Designing a minibinder against the protein containing YHS domain protein

The target is the protein containing YHS domain protein, possibly shown as a single domain. The binder is a 78-residue minibinder.

Target sequence: MSDARESDGSTRAELHPYADPAGVAPDLDPNYDPCRDNTVRTIGVMGSAGGDLSVEIRRRCYDLGVAIAQAGCTLITGACPGLPYDAARGAKAAGGLSIGISPALSRSEHVFRYESPVEKFDVIIYTGSGLMGREVDNIHSSDIVIIVGGRSGTLGEFAIAYDEGKLIGILAHTAGIADHLPEIVPKIHKHTGARLIYEADPKVLVDRCIDVYRAEHYRHPSVFAEAPG
Starting binder sequence: HRRIRRQFHIEVEIRPFRNEGMSDRENRARFRRILRMLRHVLRRMARRHNMRIEFGGDEDMPDFGDDGFVIHIKVRRR

A model of the two together, with the target as the first chain:
Amino acid sequence: MSDARESDGSTRAELHPYADPAGVAPDLDPNYDPCRDNTVRTIGVMGSAGGDLSVEIRRRCYDLGVAIAQAGCTLITGACPGLPYDAARGAKAAGGLSIGISPALSRSEHVFRYESPVEKFDVIIYTGSGLMGREVDNIHSSDIVIIVGGRSGTLGEFAIAYDEGKLIGILAHTAGIADHLPEIVPKIHKHTGARLIYEADPKVLVDRCIDVYRAEHYRHPSVFAEAPG
Amino acid sequence: HRRIRRQFHIEVEIRPFRNEGMSDRENRARFRRILRMLRHVLRRMARRHNMRIEFGGDEDMPDFGDDGFVIHIKVRRR
Repeated sequence: MSDARESDGSTRAELHPYADPAGVAPDLDPNYDPCRDNTVRTIGVMGSAGGDLSVEIRRRCYDLGVAIAQAGCTLITGACPGLPYDAARGAKAAGGLSIGISPALSRSEHVFRYESPVEKFDVIIYTGSGLMGREVDNIHSSDIVIIVGGRSGTLGEFAIAYDEGKLIGILAHTAGIADHLPEIVPKIHKHTGARLIYEADPKVLVDRCIDVYRAEHYRHPSVFAEAPG
Repeated sequence: HRRIRRQFHIEVEIRPFRNEGMSDRENRARFRRILRMLRHVLRRMARRHNMRIEFGGDEDMPDFGDDGFVIHIKVRRR
């Protein structure tokens, strides 16, 4: 069912007239080779959904969202409050696209049970997966994963990204788990192909991640299966 | 949580996307980019879960407008 008629779950005619000129739709190009595709389309931002967050850290996460949008990338978040929402605010302010992946089944559950925002997203996907399942969806939807601050959920997202060999950016000096990853990573004792990039400046982080993705992803595609558990 | 699902629907909300001062042509282009990125994200999610996503036919698509809308996307386990 992944043949030419159904290769991406959409009709090819609907995609063809409206394809972004800079990004040819992969399912419409017979010469498309996913092993050679070094286009960064989505950047996921995962991090603290709450806690005592300094104004300076929040401003840098906002600037991260701006940098993602200015790079022409779509922002992915878990549609949660906190630092990822600051990135969503920044991406939208810069005219970019933002997609939230919610653990809830519906907008009502998202707002009232998960106390989560709906503003600053162009799309919200209500997965019904619960908090932990949403983390897998976030990682899989993201070409590049960026970690900011964070508590236990963020550590879990990092572990998934690491085991799947993702390119992982870490916004330095955002407190929480993000600032402890340099100590933790050497203790994993497992090589997964993941690449980690630490930067304190959001624009430098985004630019470096994109450059590394383009240079190295061609030569070192992820080696791990999609179903880790 | 292990169960066989033949088919279920995911609710997806498309937020208002018309920007003040943009032409109808520009707004349609933005909407198509939103749909393209939505399809890209959904395919990445489905591939990871060993599922495939089937978009409904044209009768399942709501009218486009300034107020946002919700679509339901079929998900089928392989």

Structures and binding verdicts alike are computed: each verdict comes from scoring a predicted interface, and nothing here has been measured.

The site mixes a greasy strand surface (target V123, I125 and Y126, with L97 nearby) with scattered charge: acids at D20, D27, D122, D137 and D143, and bases at K92, R107 and K166. The starting binder meets it with two elements. Its first strand pairs backbone to backbone with the target's D122, I124 and Y126, while binder E13 forms a salt bridge with target R107. Its long first helix sets L38, L42 and M45 against target I125 and surrounds them with arginines. Each design below is compared with the working design, meaning the best so far.

1. Predicted affinity annotation (R33->F/R43->N/R44->L): no departure from the working design, which stays as it was. On the binder's helix, R33 bonds to the backbone of target G72 and rests on L97; F33 keeps L97 and adds D20. N43 only grazes D27. R44 gives up a salt bridge with D143 and a bond to the backbone of H140, and L44 touches S141 instead. Losing R44 also removes a like charge near target K166, which may offset part of the cost.

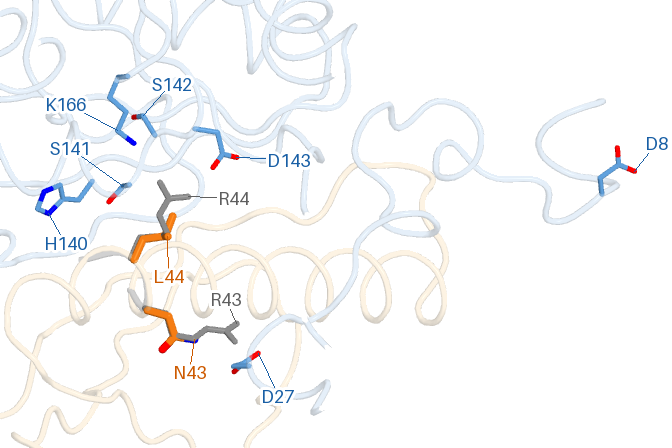
Binder R44->L and R43->N, old side chains gray and new ones orange, near target D27, H140, S141, D143 and K166 in blue. Here and below, any dashes link polar atoms that lie close in one sampled model; the text goes by what most predictions agree on, which may be fewer bonds.

2. Predicted affinity for the target after R32->G/L38->D/R44->Y: greatly reduced, so the working design stands. The model finds no reliable placement for this design, so there are no new contacts to read. Before the change, binder L38 sits against target I125, R44 reaches D143 and the H140 backbone, and R32 touches nothing steadily. An acid in place of L38 probably suits greasy I125 poorly, though the three substitutions are not separated.

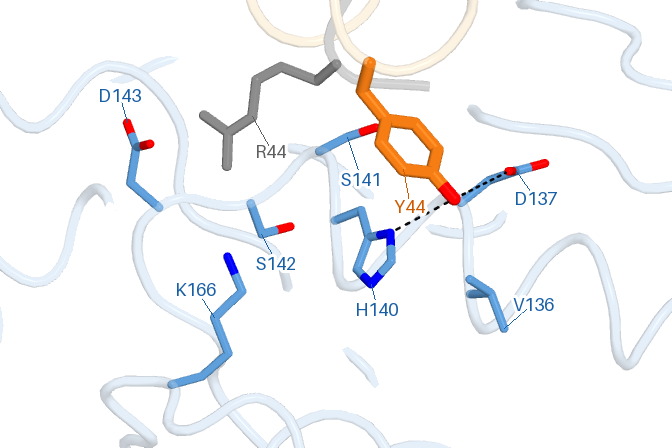
Binder R44->Y beside target H140, S141, D143 and K166.

3. From the predictions, I'd call V12->L/R15->F/R52->V a loser for binding the target, by a plain margin; it is set aside. L12, on the strand, keeps I125 and adds V123. F15 keeps its backbone bond with target D122 and lies against V118, D122 and I124, but R15's salt bridge with E119 is gone. Position 52 has no steady contact either way. Elsewhere, binder R30 loses its bond to the G96 backbone while R43 gains a salt bridge with D27. With contacts both won and lost, the interface does not settle the cause.

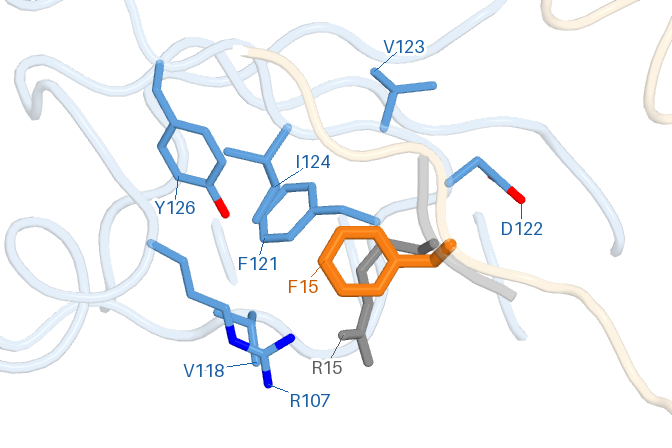
Binder R15->F near target V118, F121, D122, V123 and I124.

4. When R39->E/R43->E is applied, contact with the target should persist unchanged in strength, and the working design is kept. Both residues are on the helix, and neither has a steady target contact before or after, although the pose shifts a little. Reversing two charges probably matters little here because neither arginine was holding a partner.

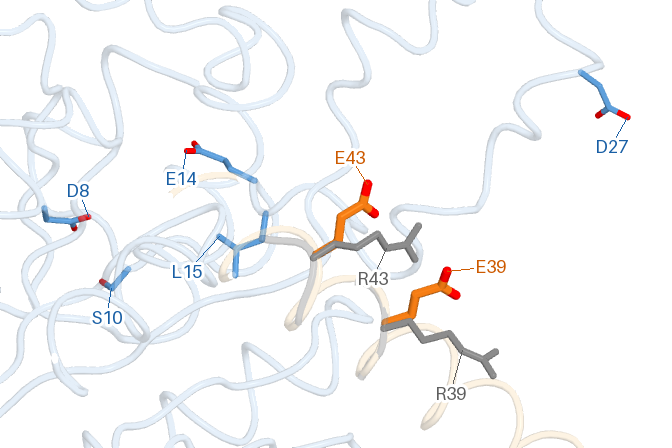
Binder R39->E and R43->E, with target D8, S10, E14 and D27 nearby.

5. Introducing R15->P/V41->A/M45->I into the binder is predicted to lower its affinity for the target by a large margin, so it is not carried forward. P15 merely grazes target F121, D122 and V123, losing both the backbone bond with D122 and the salt bridge with E119. A41 makes only light contact, as V41 did. I45 leaves I125 but keeps D137 and adds S141. The stripped contacts at position 15 are the likeliest cause, but the design does not isolate them.

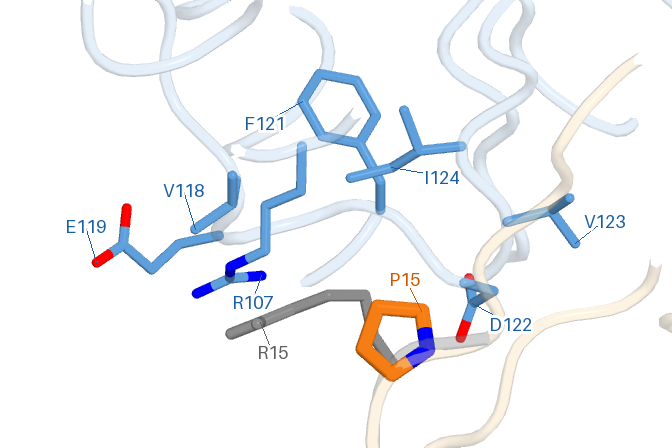
Binder R15->P near target E119, F121, D122 and V123.

6. Predicted affinity annotation (I10->L/M45->I/H49->R): improvement over the working design, by a plain margin, so all three substitutions are carried forward. On the strand, L10 settles against target T127, where I10 only brushed I125 and Y126. On the helix, I45 keeps D137 but lets go of I125. R49 replaces H49's hydrogen bond to D137 with a salt bridge. Arginine's full positive charge probably suits that acid better than histidine, though the gain belongs to the set.

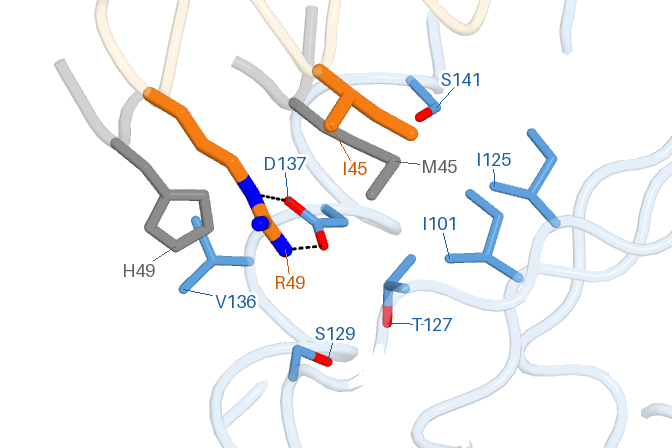
Binder M45->I and H49->R near target I125, V136, D137 and S141.

7. Predicted affinity for the target after L42->Q/R44->H/R78->Q: greatly reduced, and the working design stays. Helix residue L42 had rested on target I125; Q42 finds no steady partner. H44 still touches H140 but loses the salt bridge with D143 and the bond to the H140 backbone. R78 is idle before and after. A polar glutamine is probably a poor replacement beside I125, but R44->H may share the blame.

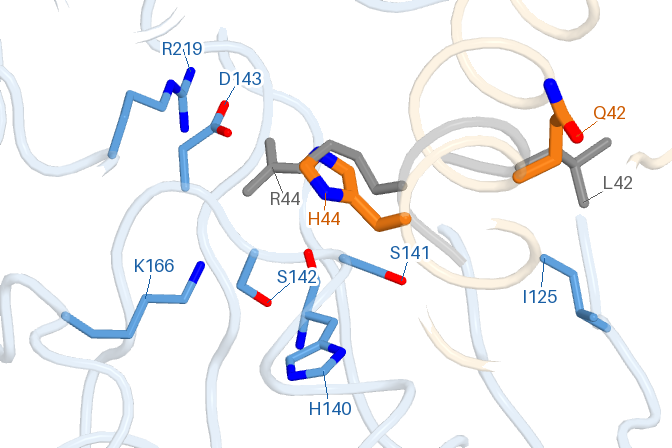
Binder R44->H and L42->Q near target I125, H140, S141 and D143.

8. From the predictions, I'd call R52->K/I53->W neutral for binding the target; the working design is kept. Both positions are on the binder's second strand, and neither meets the target steadily in either version. Small changes appear elsewhere, with binder R30 touching L97 and R36 forming a salt bridge with D20. Even a change as large as isoleucine to tryptophan probably counts for little where no partner is within reach.

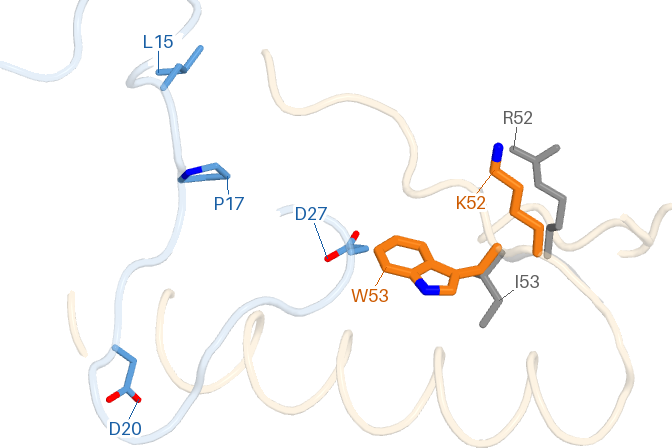
Binder R52->K and I53->W, with target L15, P17, D20 and D27 drawn.

9. When L10->R/L38->D/F69->Y is applied, contact with the target should weaken severely, and the design is dropped. Again the model gives no dependable pose. In the working design, binder L10 lies against target T127 and L38 against I125, while F69 has no steady contact. Two greasy contact residues become charged, which is the likely problem. L38->D also appeared in the earlier design that had no reliable placement, but it has not been tried alone.

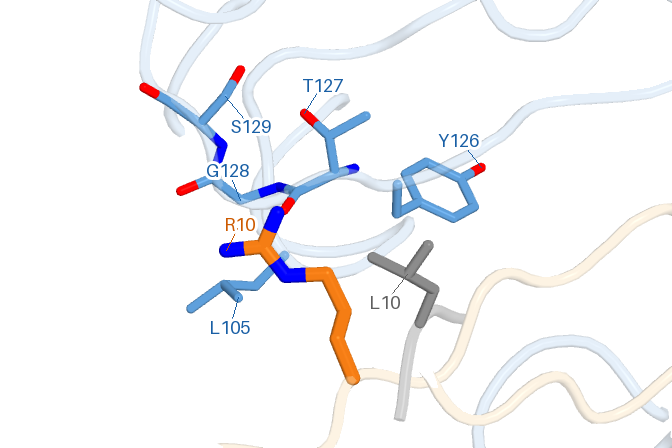
Binder L10->R laid onto the earlier design's pose, near target L105, Y126, T127 and S129.

10. Introducing E13->Q/R44->Q/D60->T into the binder is predicted to keep its affinity for the target, so the working design is unchanged. Q13 hydrogen-bonds to target R107 and Y126 and keeps the strand's backbone bond with I124; only the salt bridge is lost. Q44 trades D143 and the H140 backbone for S141. Position 60 is idle throughout. Glutamine is uncharged but still polar, which may be why it serves opposite R107.

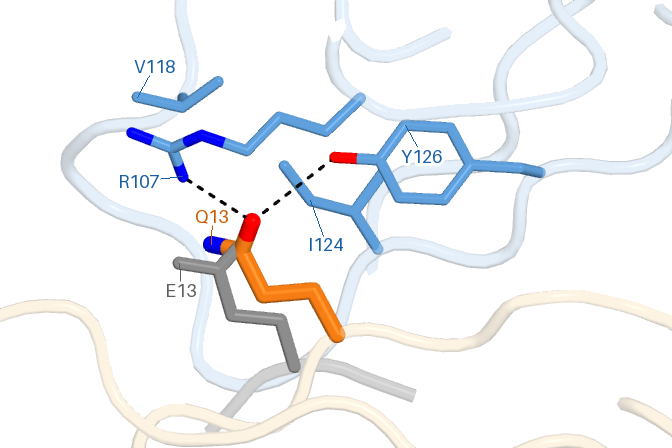
Binder E13->Q near target R107, I124 and Y126.

11. Predicted affinity annotation (M37->P/R48->M): decline from the working design, by a plain margin, so neither substitution is kept. Both sit on the helix. P37 holds on to target T74 but loses R41, while M48 keeps H140 and adds V136. Binder R30 loses its salt bridge with D122 and its bond to the G96 backbone, although H40 gains a hydrogen bond to D143. Proline is a poor fit within a helix, which may be part of the cost.

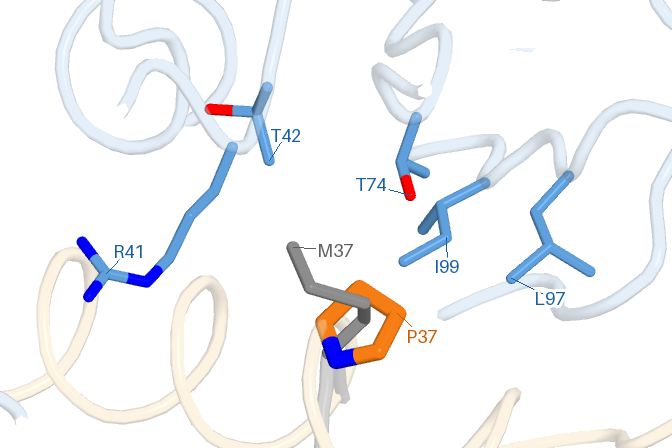
Binder M37->P near target R41, T42, T74 and L97.

12. Predicted affinity for the target after E13->W/F55->L: plainly reduced, so the working design stands. W13 keeps the backbone bond with target I124 and leans on that residue, but the salt bridge with R107 and the hydrogen bond to Y126 disappear. L55, on a loop, loses only a light touch on R12. Tryptophan has no charge to offer R107, a likely though unisolated reason.

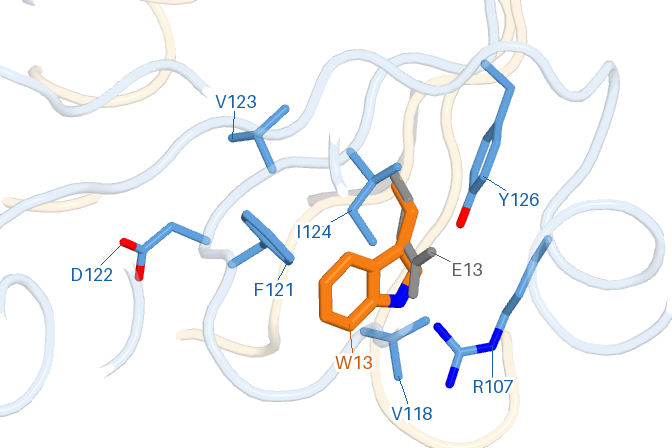
Binder E13->W near target R107, D122, I124 and Y126.

13. From the predictions, I'd call E13->R/R49->F a loser for binding the target, and a heavy one; it is not carried forward. R13 keeps the backbone bond with target I124 but now sets a positive charge beside R107. F49 only skims D137, where R49 had a salt bridge. Two pairings of opposite charge are lost together, which probably explains much of the drop without dividing it between them.

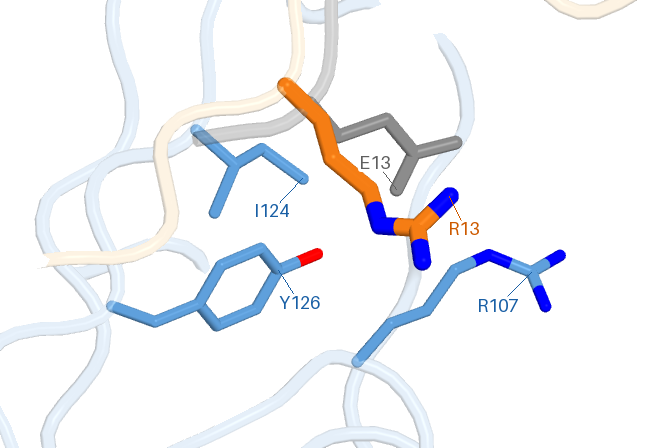
Binder E13->R near target R107, I124 and Y126.

14. When R15->E/R44->N/F55->L is applied, contact with the target should weaken greatly, so the working design remains. The binder takes up a different pose. E15 forms a salt bridge with target R107 but gives up the backbone bond with D122 and the contacts around V118 and F121. N44 just skims H140, S141 and D143, and L55 has no steady contact. An acid at position 15 is probably unwelcome near E119 and D122, though R44->N may also contribute.

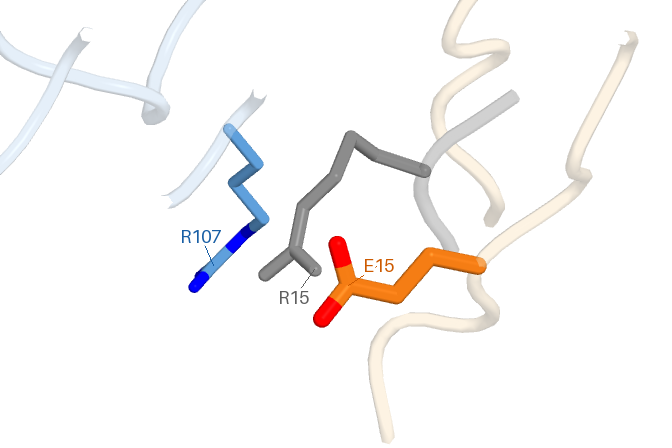
Binder R15->E near target R107, with the old binder laid onto the new pose.

15. Introducing G57->D/D67->L/K74->W into the binder is predicted to keep its affinity for the target, and the working design does not change. These positions lie outside the main contact surface. D57 brushes target H16, W74 brushes E14, and L67 touches nothing steadily. Such light contacts probably add too little to register.

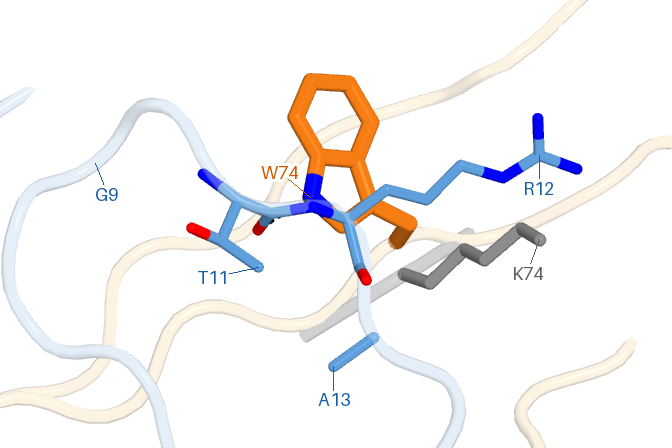
Binder K74->W, with target G9, T11, R12 and A13 drawn.

16. Predicted affinity annotation (R15->L/I34->T/R48->A): improvement over the working design, by a plain margin, so all three are carried forward. L15 keeps the backbone bond with target D122 and rests on F121, D122, V123 and I124, in exchange for R15's salt bridge with E119. T34 touches L97 and D122 more lightly than I34 did, and A48 keeps H140. Leucine is greasy like V123 and I124 and smaller than the phenylalanine tried earlier, which may help, but the three changes came together.

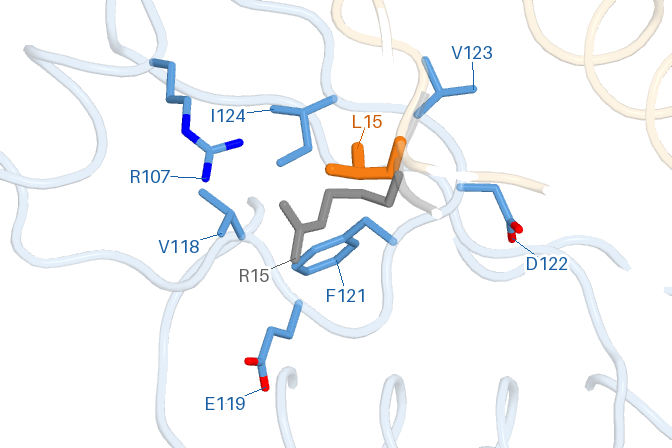
Binder R15->L near target E119, F121, D122, V123 and I124.

17. Predicted affinity for the target after E11->P/P16->N: plainly improved, so both substitutions join the working design. P11 keeps the strand's backbone bond with target Y126 and still lies against that residue, giving up only S106. N16, on the loop that follows, uses its side chain to bond to the backbone of E119 and F121, where P16 had no steady contact. Those new polar bonds are a likely source of the gain, though E11->P is not tested separately.

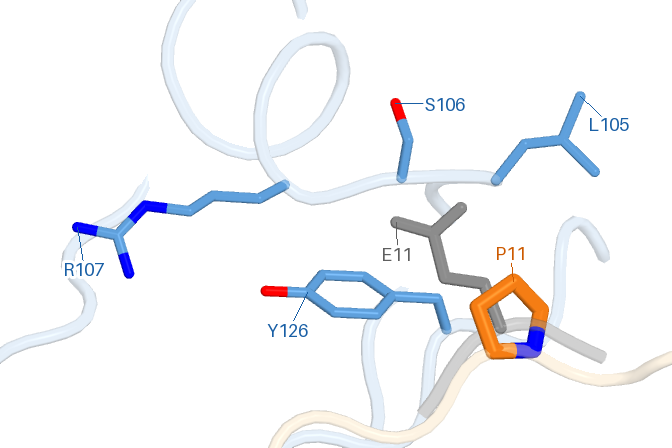
Binder E11->P near target S106, R107 and Y126.

This last design is the overall best, and it is predicted to bind far better than the start.

Final binder sequence: HRRIRRQFHLPVEILNFRNEGMSDRENRARFRRTLRMLRHVLRRIARARNMRIEFGGDEDMPDFGDDGFVIHIKVRRR

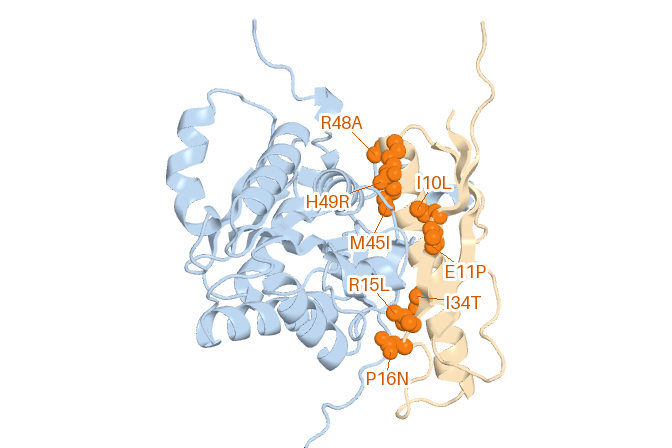
The whole final complex, target pale blue and binder pale orange, with side chains that differ from the start shown as orange spheres.

What this target wants, as far as the predictions go, is a strand that pairs with D122, I124 and Y126 and a helix that is greasy in the middle and positive around it. On the strand, they favor a polar or acidic residue at position 13, opposite R107: glutamate and glutamine hold up, while the designs with tryptophan or arginine fall. Position 15 favors leucine; arginine is workable, but the designs with phenylalanine, proline or glutamate all lose ground. Asparagine at 16 looks useful for reaching the E119 and F121 backbone.

On the helix, the predictions favor leucine at 38 and 42 against I125, and avoiding aspartate at 38 or glutamine at 42. They favor arginine at 49 for D137 and methionine rather than proline at 37. Position 44 is less clear: leucine and glutamine are tolerated, while histidine, asparagine and tyrosine appear only in losing combinations. Positions 39 and 43 tolerate glutamate, even though arginines there reach D27 in the final model. Positions 53, 57, 60, 67 and 74 offer little leverage. Most of these lessons come from substitutions made together, so testing them singly is the natural next step.